# Nanobody variants against a Nostoc pentapeptide repeat protein

An aspartate on the loops of the target, a pentapeptide repeat-containing protein from Nostoc, marked out the binding site. It lay in a charged patch with another aspartate and an arginine, while a pair of leucines gave the site a nonpolar side. All changes in binding described here were calculated from predicted structures, and neither structures nor outcomes were measured.

Target sequence: MQGAIFINADLQYTYFCEANLQDAVLFEANLKYTYFSRSNLQGADLHGAELEKAELQEANLSRANMQRIILNKANLLLANLSDINLQEAQLRNTNLQGANLQRADMQNADLYEANLKNADLRTANLQRTSLVYAKLQGADLTGVQNLEIYQIEMAFGDRTTILPDYLEYPKHWQ

Starting nanobody: DVQLQESGGGLVQAGGSLRLSCAASGSTLTNGRAGWWRQAPGKEREFVARIANGKQIALADSVKGRFTISIDSAENTLALQMNRLKPEDTAVYYCFAQDGGNYWGQGTQVTVSS

A model of the two together, with the target as the first chain:
Amino acid sequence: MQGAIFINADLQYTYFCEANLQDAVLFEANLKYTYFSRSNLQGADLHGAELEKAELQEANLSRANMQRIILNKANLLLANLSDINLQEAQLRNTNLQGANLQRADMQNADLYEANLKNADLRTANLQRTSLVYAKLQGADLTGVQNLEIYQIEMAFGDRTTILPDYLEYPKHWQ
Amino acid sequence: DVQLQESGGGLVQAGGSLRLSCAASGSTLTNGRAGWWRQAPGKEREFVARIANGKQIALADSVKGRFTISIDSAENTLALQMNRLKPEDTAVYYCFAQDGGNYWGQGTQVTVSS
Repeated sequence: MQGAIFINADLQYTYFCEANLQDAVLFEANLKYTYFSRSNLQGADLHGAELEKAELQEANLSRANMQRIILNKANLLLANLSDINLQEAQLRNTNLQGANLQRADMQNADLYEANLKNADLRTANLQRTSLVYAKLQGADLTGVQNLEIYQIEMAFGDRTTILPDYLEYPKHWQ
Repeated sequence: DVQLQESGGGLVQAGGSLRLSCAASGSTLTNGRAGWWRQAPGKEREFVARIANGKQIALADSVKGRFTISIDSAENTLALQMNRLKPEDTAVYYCFAQDGGNYWGQGTQVTVSS
């Protein structure tokens, strides 16, 4: 299924576990409740797709285009999201525990109540990213770009969270 | 290029101890992020412990006070000392390293009998 084309397709509840979907064209597809665990979506074009409650545990999404994607309540536990385009993505209540988000472009993304515990966000771009009530314990934000203190004041972090050198820890983080 | 090999799993009675070891090649463990995740039957893989840059430690709430994570830099090995083990700790334990990419060992079984 490498390079497969599913533009605007209705693929709800479809099983793609362990599938090779490298470079697949899935933009604007309806992928709610789809099963992608351990799939290869490397370089796939998913912009504007709907993946609410999709199962993406351990999927490889490196270098994918997920601009304006809807991932609310999806499970991305341990997913590889390195070098991904997540600009303007909706990621509310998404499970991103342990995910690799190195170098991700997350400008204007909405991570309200997202679980980022132990996620690797090194050198990601977080300009205007909403992190309200996001869980950041153990997350690594070394070298993140364009992060301002107001973005993390309402997040749940602590001394296990690694902040970029230019930010001080919020005083209520223990 | 990075390879991880776990050892030290086994069967132990509740209240006992085990020490897991993870030998690394192709990466220096003190230069990145390394740790342990575990997976019980029928459950998702869950976080256990992580050490970053050789010294910044995070532990899951369920194991705080019982488990200790460390690196032996001379041997380039990651260790997990597991004390006061409970049946709920029964799982396959996976070593991981994050140094440019994500690398996983094959896992070692820990079984805690009641």

Residues are numbered sequentially along each chain, without an antibody numbering scheme. The aspartate was target Asp140, which in the starting model formed a salt bridge with Arg33 in the binder's CDR1. In CDR2, Arg50, Gln56 and Ala58 met the target around Gly138, Thr160 and Ile162, and in CDR3, Asn102 rested against target Asn100.

The binder's framework also took part. Its Trp37, Glu44, Arg45 and Trp104 gathered around target Leu77 and Leu78, and its Phe47 lay against target Asn118. Each variant below was made from the parent sequence, meaning the best design up to that point, and all changes were in the binder.

1. Arg33→Ser, in CDR1, greatly reduced predicted binding. Besides pairing with target Asp140, the arginine had lain against target Asp120 and hydrogen-bonded to the backbone of Asn118. With serine, the binder could not be placed reliably. A short, neutral side chain probably could not replace the charge that tied this parent sequence to the aspartates.

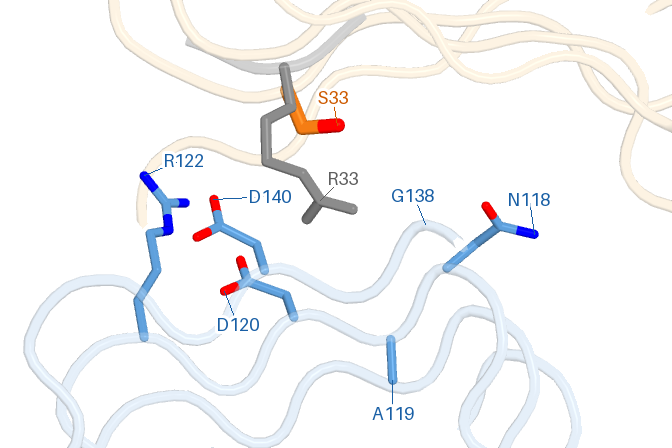
Arg33→Ser, with the old side chain in gray, the new one in orange, and target residues including Asn118, Asp120 and Asp140 in blue. The close-ups each come from a single predicted structure, whose polar contacts are dashed; a bond that most other predictions lack is treated as absent in the text.

2. Gln98→Lys, in CDR3, was far inferior by the score. The glutamine had only grazed target Gly98, Asp120 and Arg122, so lost contacts hardly explained the drop, and the lysine variant gave no trustworthy complex to inspect. One possibility was that a new positive charge was poorly tolerated where binder Arg33 already reached the same aspartate.

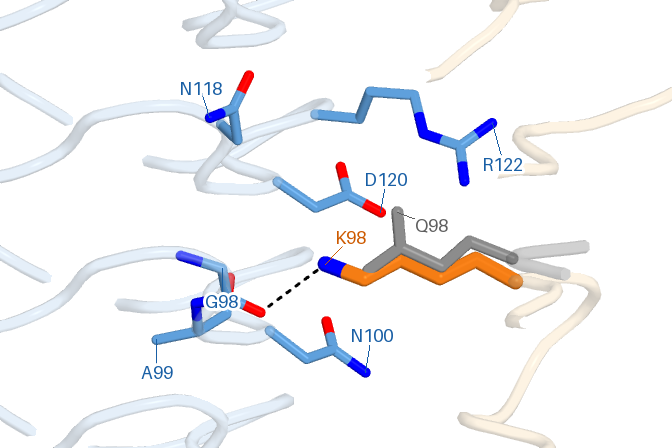
Gln98→Lys, shown with target Gly98, Asn100, Asp120 and Arg122.

3. Arg33→Gln was predicted to impair binding severely. The arginine's contacts with target Asn118, Asp120 and Asp140 gave way to an uncertain binding mode. Glutamine is longer than serine and can also form hydrogen bonds, but it is equally uncharged, which suggested that polarity alone was insufficient here in the starting sequence.

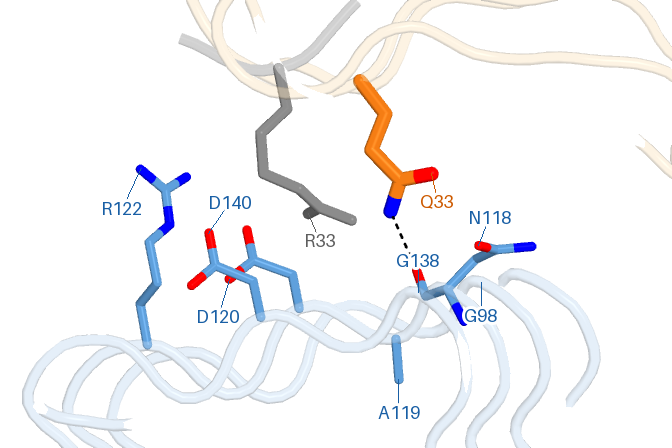
Arg33→Gln, shown with target Asn118, Asp120, Arg122 and Asp140.

4. Asn53→Arg, in CDR2, improved predicted binding. The asparagine had made no lasting contact, whereas the longer arginine formed a salt bridge with target Asp140 and a hydrogen bond to Thr142. It also came near the positive charge of target Arg122, but the new bonds apparently outweighed any repulsion. This variant became the parent sequence.

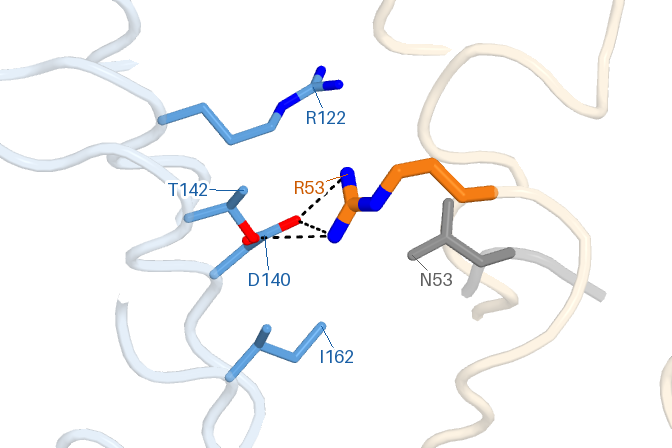
Asn53→Arg, shown with target Arg122, Asp140, Thr142 and Ile162.

5. Gln56→Arg, also in CDR2, left predicted binding essentially unchanged. Both side chains lay against target Ile162, and the arginine added a hydrogen bond to target Tyr169. Elsewhere, binder Arg33 gained a salt bridge with target Asp120. The contacts did not explain why these additions brought no benefit, and Gln56 was retained.

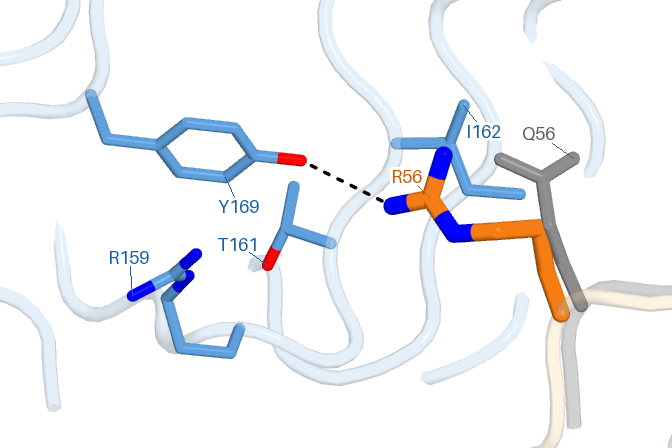
Gln56→Arg, shown with target Arg159, Thr161, Ile162 and Tyr169.

6. With Gln98→Arg, predicted binding was sharply reduced. In this parent sequence, the backbone of Gln98 had hydrogen-bonded to target Arg122. The arginine lost that bond, settling against target Asn100 and forming a salt bridge with Asp120. It may have competed with binder Arg33, which already lay against that aspartate. The change was dropped.

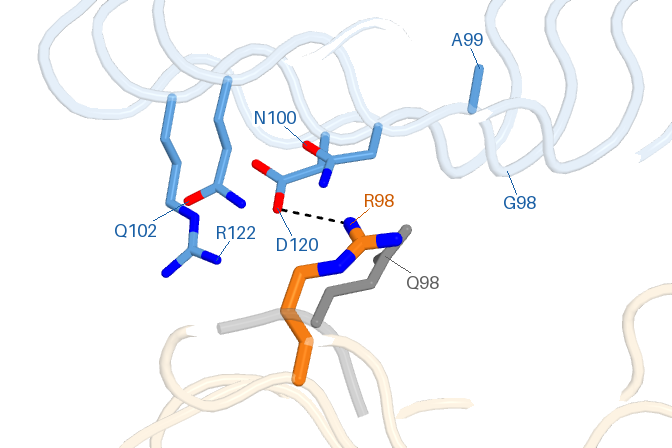
Gln98→Arg, shown with target Asn100, Asp120 and Arg122.

7. Arg33→Asn was superior by the score. The asparagine gave up the arginine's salt bridge and its contacts with target Asn118 and Asp120, and instead hydrogen-bonded to Asp140. Meanwhile binder Gln98 came to rest on target Asp120, and the backbone of binder Gly100 bonded to target Arg103. Arg53 now supplied a charge partner for target Asp140, which plausibly made Arg33 dispensable. Serine and glutamine had been tried only without Arg53, so the effect of asparagine's shape could not be separated from that of its background. Asn33 was carried forward with Arg53.

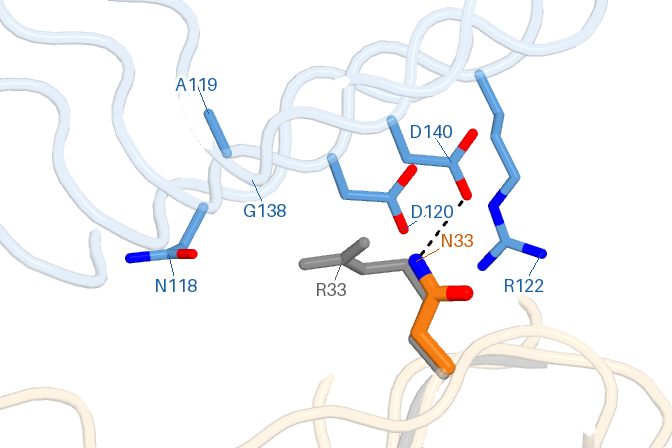
Arg33→Asn, shown with target Asn118, Asp120 and Asp140.

8. Asn102→Lys, in CDR3, caused a large reduction in predicted binding. The asparagine had sat against target Asn100 and hydrogen-bonded to it, while the lysine variant yielded no dependable model of the complex. A compact amide probably suited this neutral, polar partner better than a long, charged side chain did. Asn102 stayed.

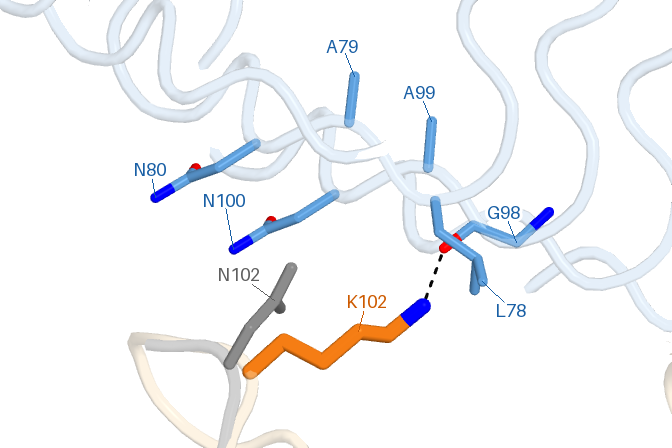
Asn102→Lys, shown with target Leu78, Asn80 and Asn100.

9. Gln56→Val was inferior to the parent sequence by the score. Although valine is hydrophobic, it did not maintain the glutamine's contact with target Ile162. Binder Arg50 lost its hydrogen bond to the backbone of target Thr160 and engaged Asn118 instead, and binder Asn33 gained a bond to target Asp120. Since glutamine and arginine had both reached the isoleucine, length seemed to matter more than hydrophobicity. The change was not kept.

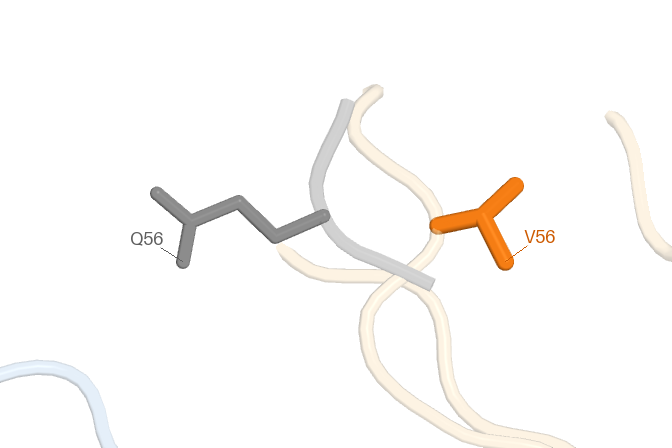
Gln56→Val, with the old binder superimposed on the new pose and no target residue near enough to be drawn.

10. Gln98→Arg, now made in the parent sequence carrying Asn33, was predicted to improve binding. The arginine left the glutamine's place on target Asp120, lay against Asn100 and hydrogen-bonded to the backbone of target Gly98. Its own backbone kept the bond to target Arg122, though binder Asn102 lost its hydrogen bond to target Asn100. Only residue 33 distinguished this sequence from variant 6, so the reversal depended on that position. Removing Arg33 probably relieved crowding or repulsion between the arginines. Arg98 joined the parent sequence.

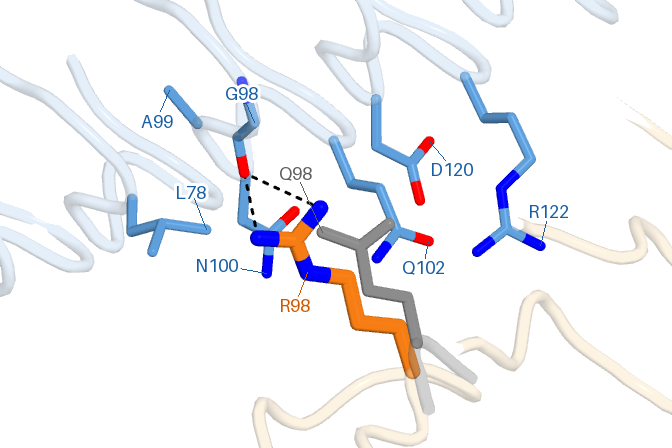
Gln98→Arg, shown with target Gly98, Asn100, Asp120 and Arg122.

11. After Gly100→Leu, in CDR3, predicted binding was about the same. The glycine had skimmed target Gln102 and Arg103, and the leucine only brushed Arg103. The backbone of binder Asp99 gained a hydrogen bond to target Gln102, but the leucine appeared to find no nonpolar surface to cover. The parent sequence kept glycine.

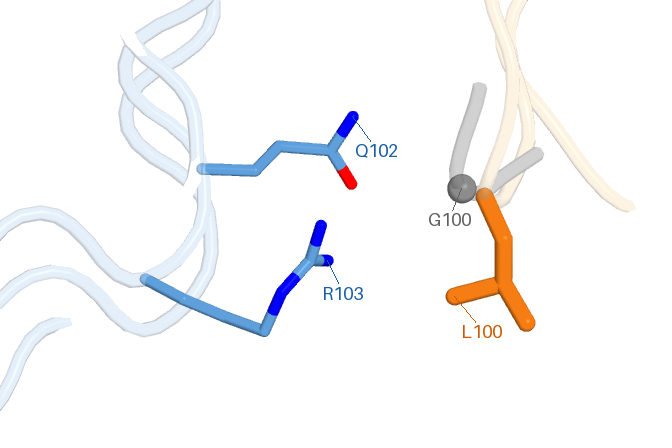
Gly100→Leu, shown with target Gln102 and Arg103.

12. Asn31→Glu, in CDR1, was comparable to the parent sequence by the score. Both residues made only marginal contact with target Arg122. Glutamate can pair with arginine, but no salt bridge appeared, probably because the position lay too far out on the rim. The change was not adopted.

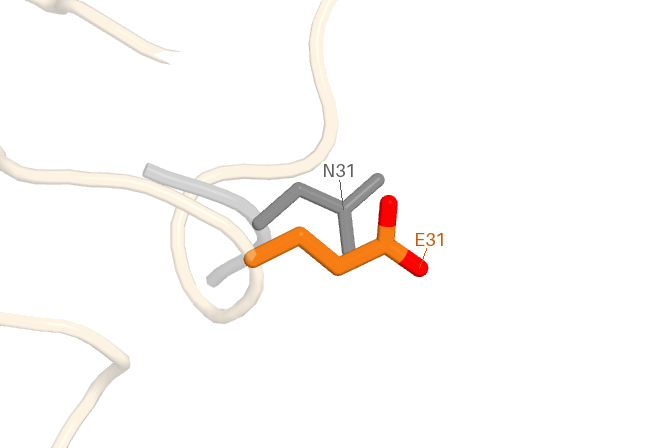
Asn31→Glu, with no target residue close enough to appear.

13. Arg50→Val, in CDR2, was predicted to impair binding greatly. The arginine had hydrogen-bonded to the backbone of target Gly138 and Thr160, and with valine the binder's placement became uncertain. Valine has neither the reach nor the side-chain donors to engage backbone carbonyls, so the change likely removed an anchor. Arg50 was retained.

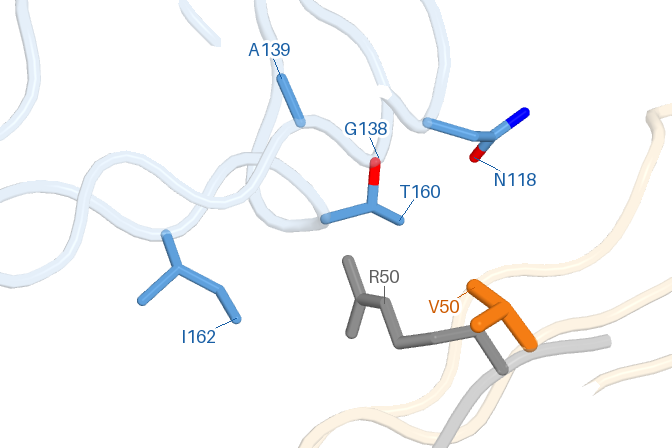
Arg50→Val, shown with target Asn118, Gly138, Thr160 and Ile162.

14. Ala52→Leu, in the same loop, proved far inferior by the score. The alanine had made glancing contact with target Asp140 and Ile162, whereas the leucine pressed against Asp140. Binder Asn33 lost its hydrogen bond to that aspartate, and the backbone of binder Arg98 lost its bond to target Arg122. Nonpolar bulk beside the carboxylate seemed to disrupt the polar network, and alanine stayed.

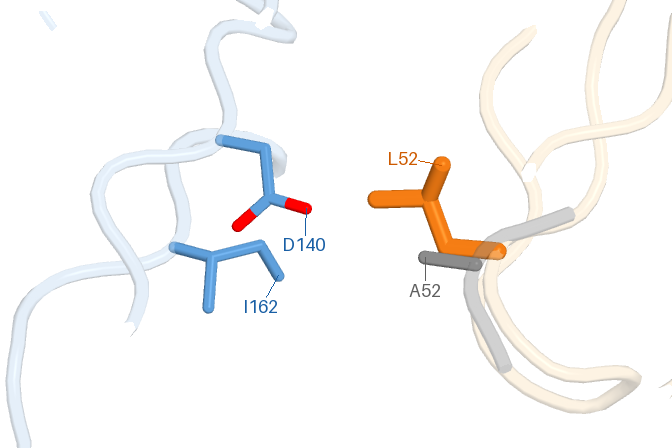
Ala52→Leu, shown with target Asp140 and Ile162.

15. Gly100→Ser made no appreciable difference to predicted binding. Of the glycine's faint contacts with target Gln102 and Arg103, serine kept only the latter, and its hydroxyl found no steady partner on the target. The backbone of binder Asp99 again bonded to target Gln102 without evident benefit. The parent sequence remained as it was.

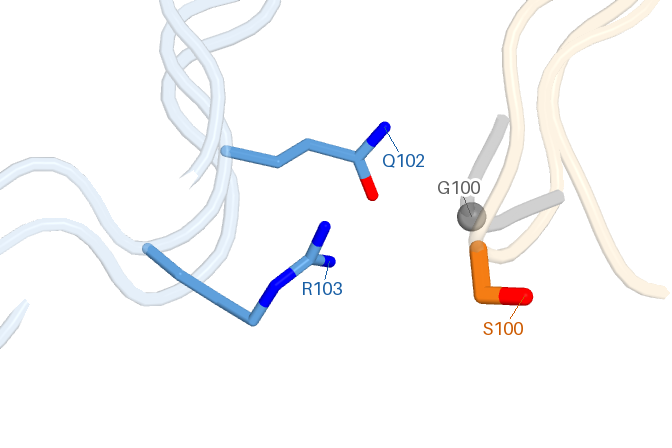
Gly100→Ser, shown with target Gln102 and Arg103.

16. Gly100→Phe left predicted binding effectively unchanged. The phenylalanine lost the glycine's light contact with target Gln102 and merely grazed Arg103, and the bond from binder Asp99 to target Gln102 reappeared. Similar outcomes for leucine, serine and phenylalanine suggested that a side chain here faced mostly solvent. The change was not carried forward.

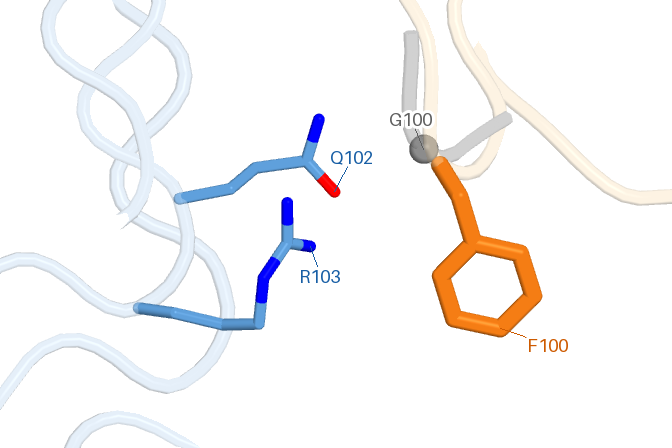
Gly100→Phe, shown with target Gln102 and Arg103.

The best design overall was variant 10, which combined Arg33→Asn, Asn53→Arg and Gln98→Arg. Its predicted binding was greatly improved over the start, and its interface was modelled with confidence.

Final nanobody: DVQLQESGGGLVQAGGSLRLSCAASGSTLTNGNAGWWRQAPGKEREFVARIARGKQIALADSVKGRFTISIDSAENTLALQMNRLKPEDTAVYYCFARDGGNYWGQGTQVTVSS

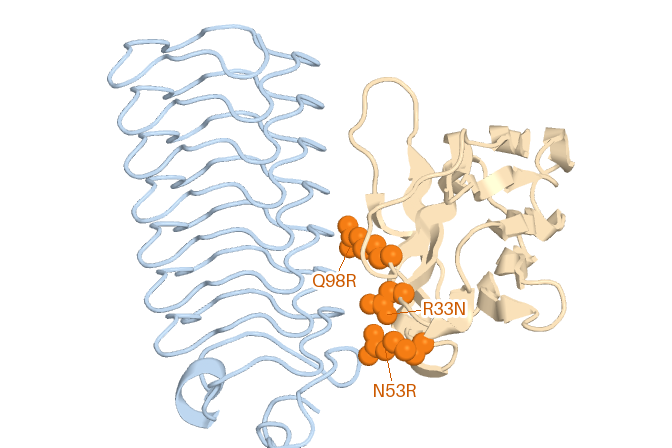
The whole final complex, with the target in pale blue, the binder in pale orange, and the changed side chains Asn33, Arg53 and Arg98 as orange spheres.

The predictions favored a binder with carefully placed arginines: Arg50 for the backbone of target Gly138 and Thr160, Arg53 for target Asp140 and Thr142, and Arg98 for target Gly98 and Asn100. Arg98 helped only once position 33 held the smaller, neutral asparagine, which bonded to target Asp120 and Asp140 in the final model. Around these, the preferred binder had a small residue at 52, a side chain at 56 long enough to reach target Ile162, and asparagine over lysine at 102. Its framework residues Trp37, Glu44, Arg45 and Trp104 covered the target's leucines and its Phe47 met target Asn118, though none was varied. Binder positions 31 and 100 tolerated the changes tried without gain. The predictions argued against shortening Arg50 or Gln56 to valine, adding bulk at 52, removing Arg33 before target Asp140 had another charge partner, and placing positive charges at 33 and 98 together.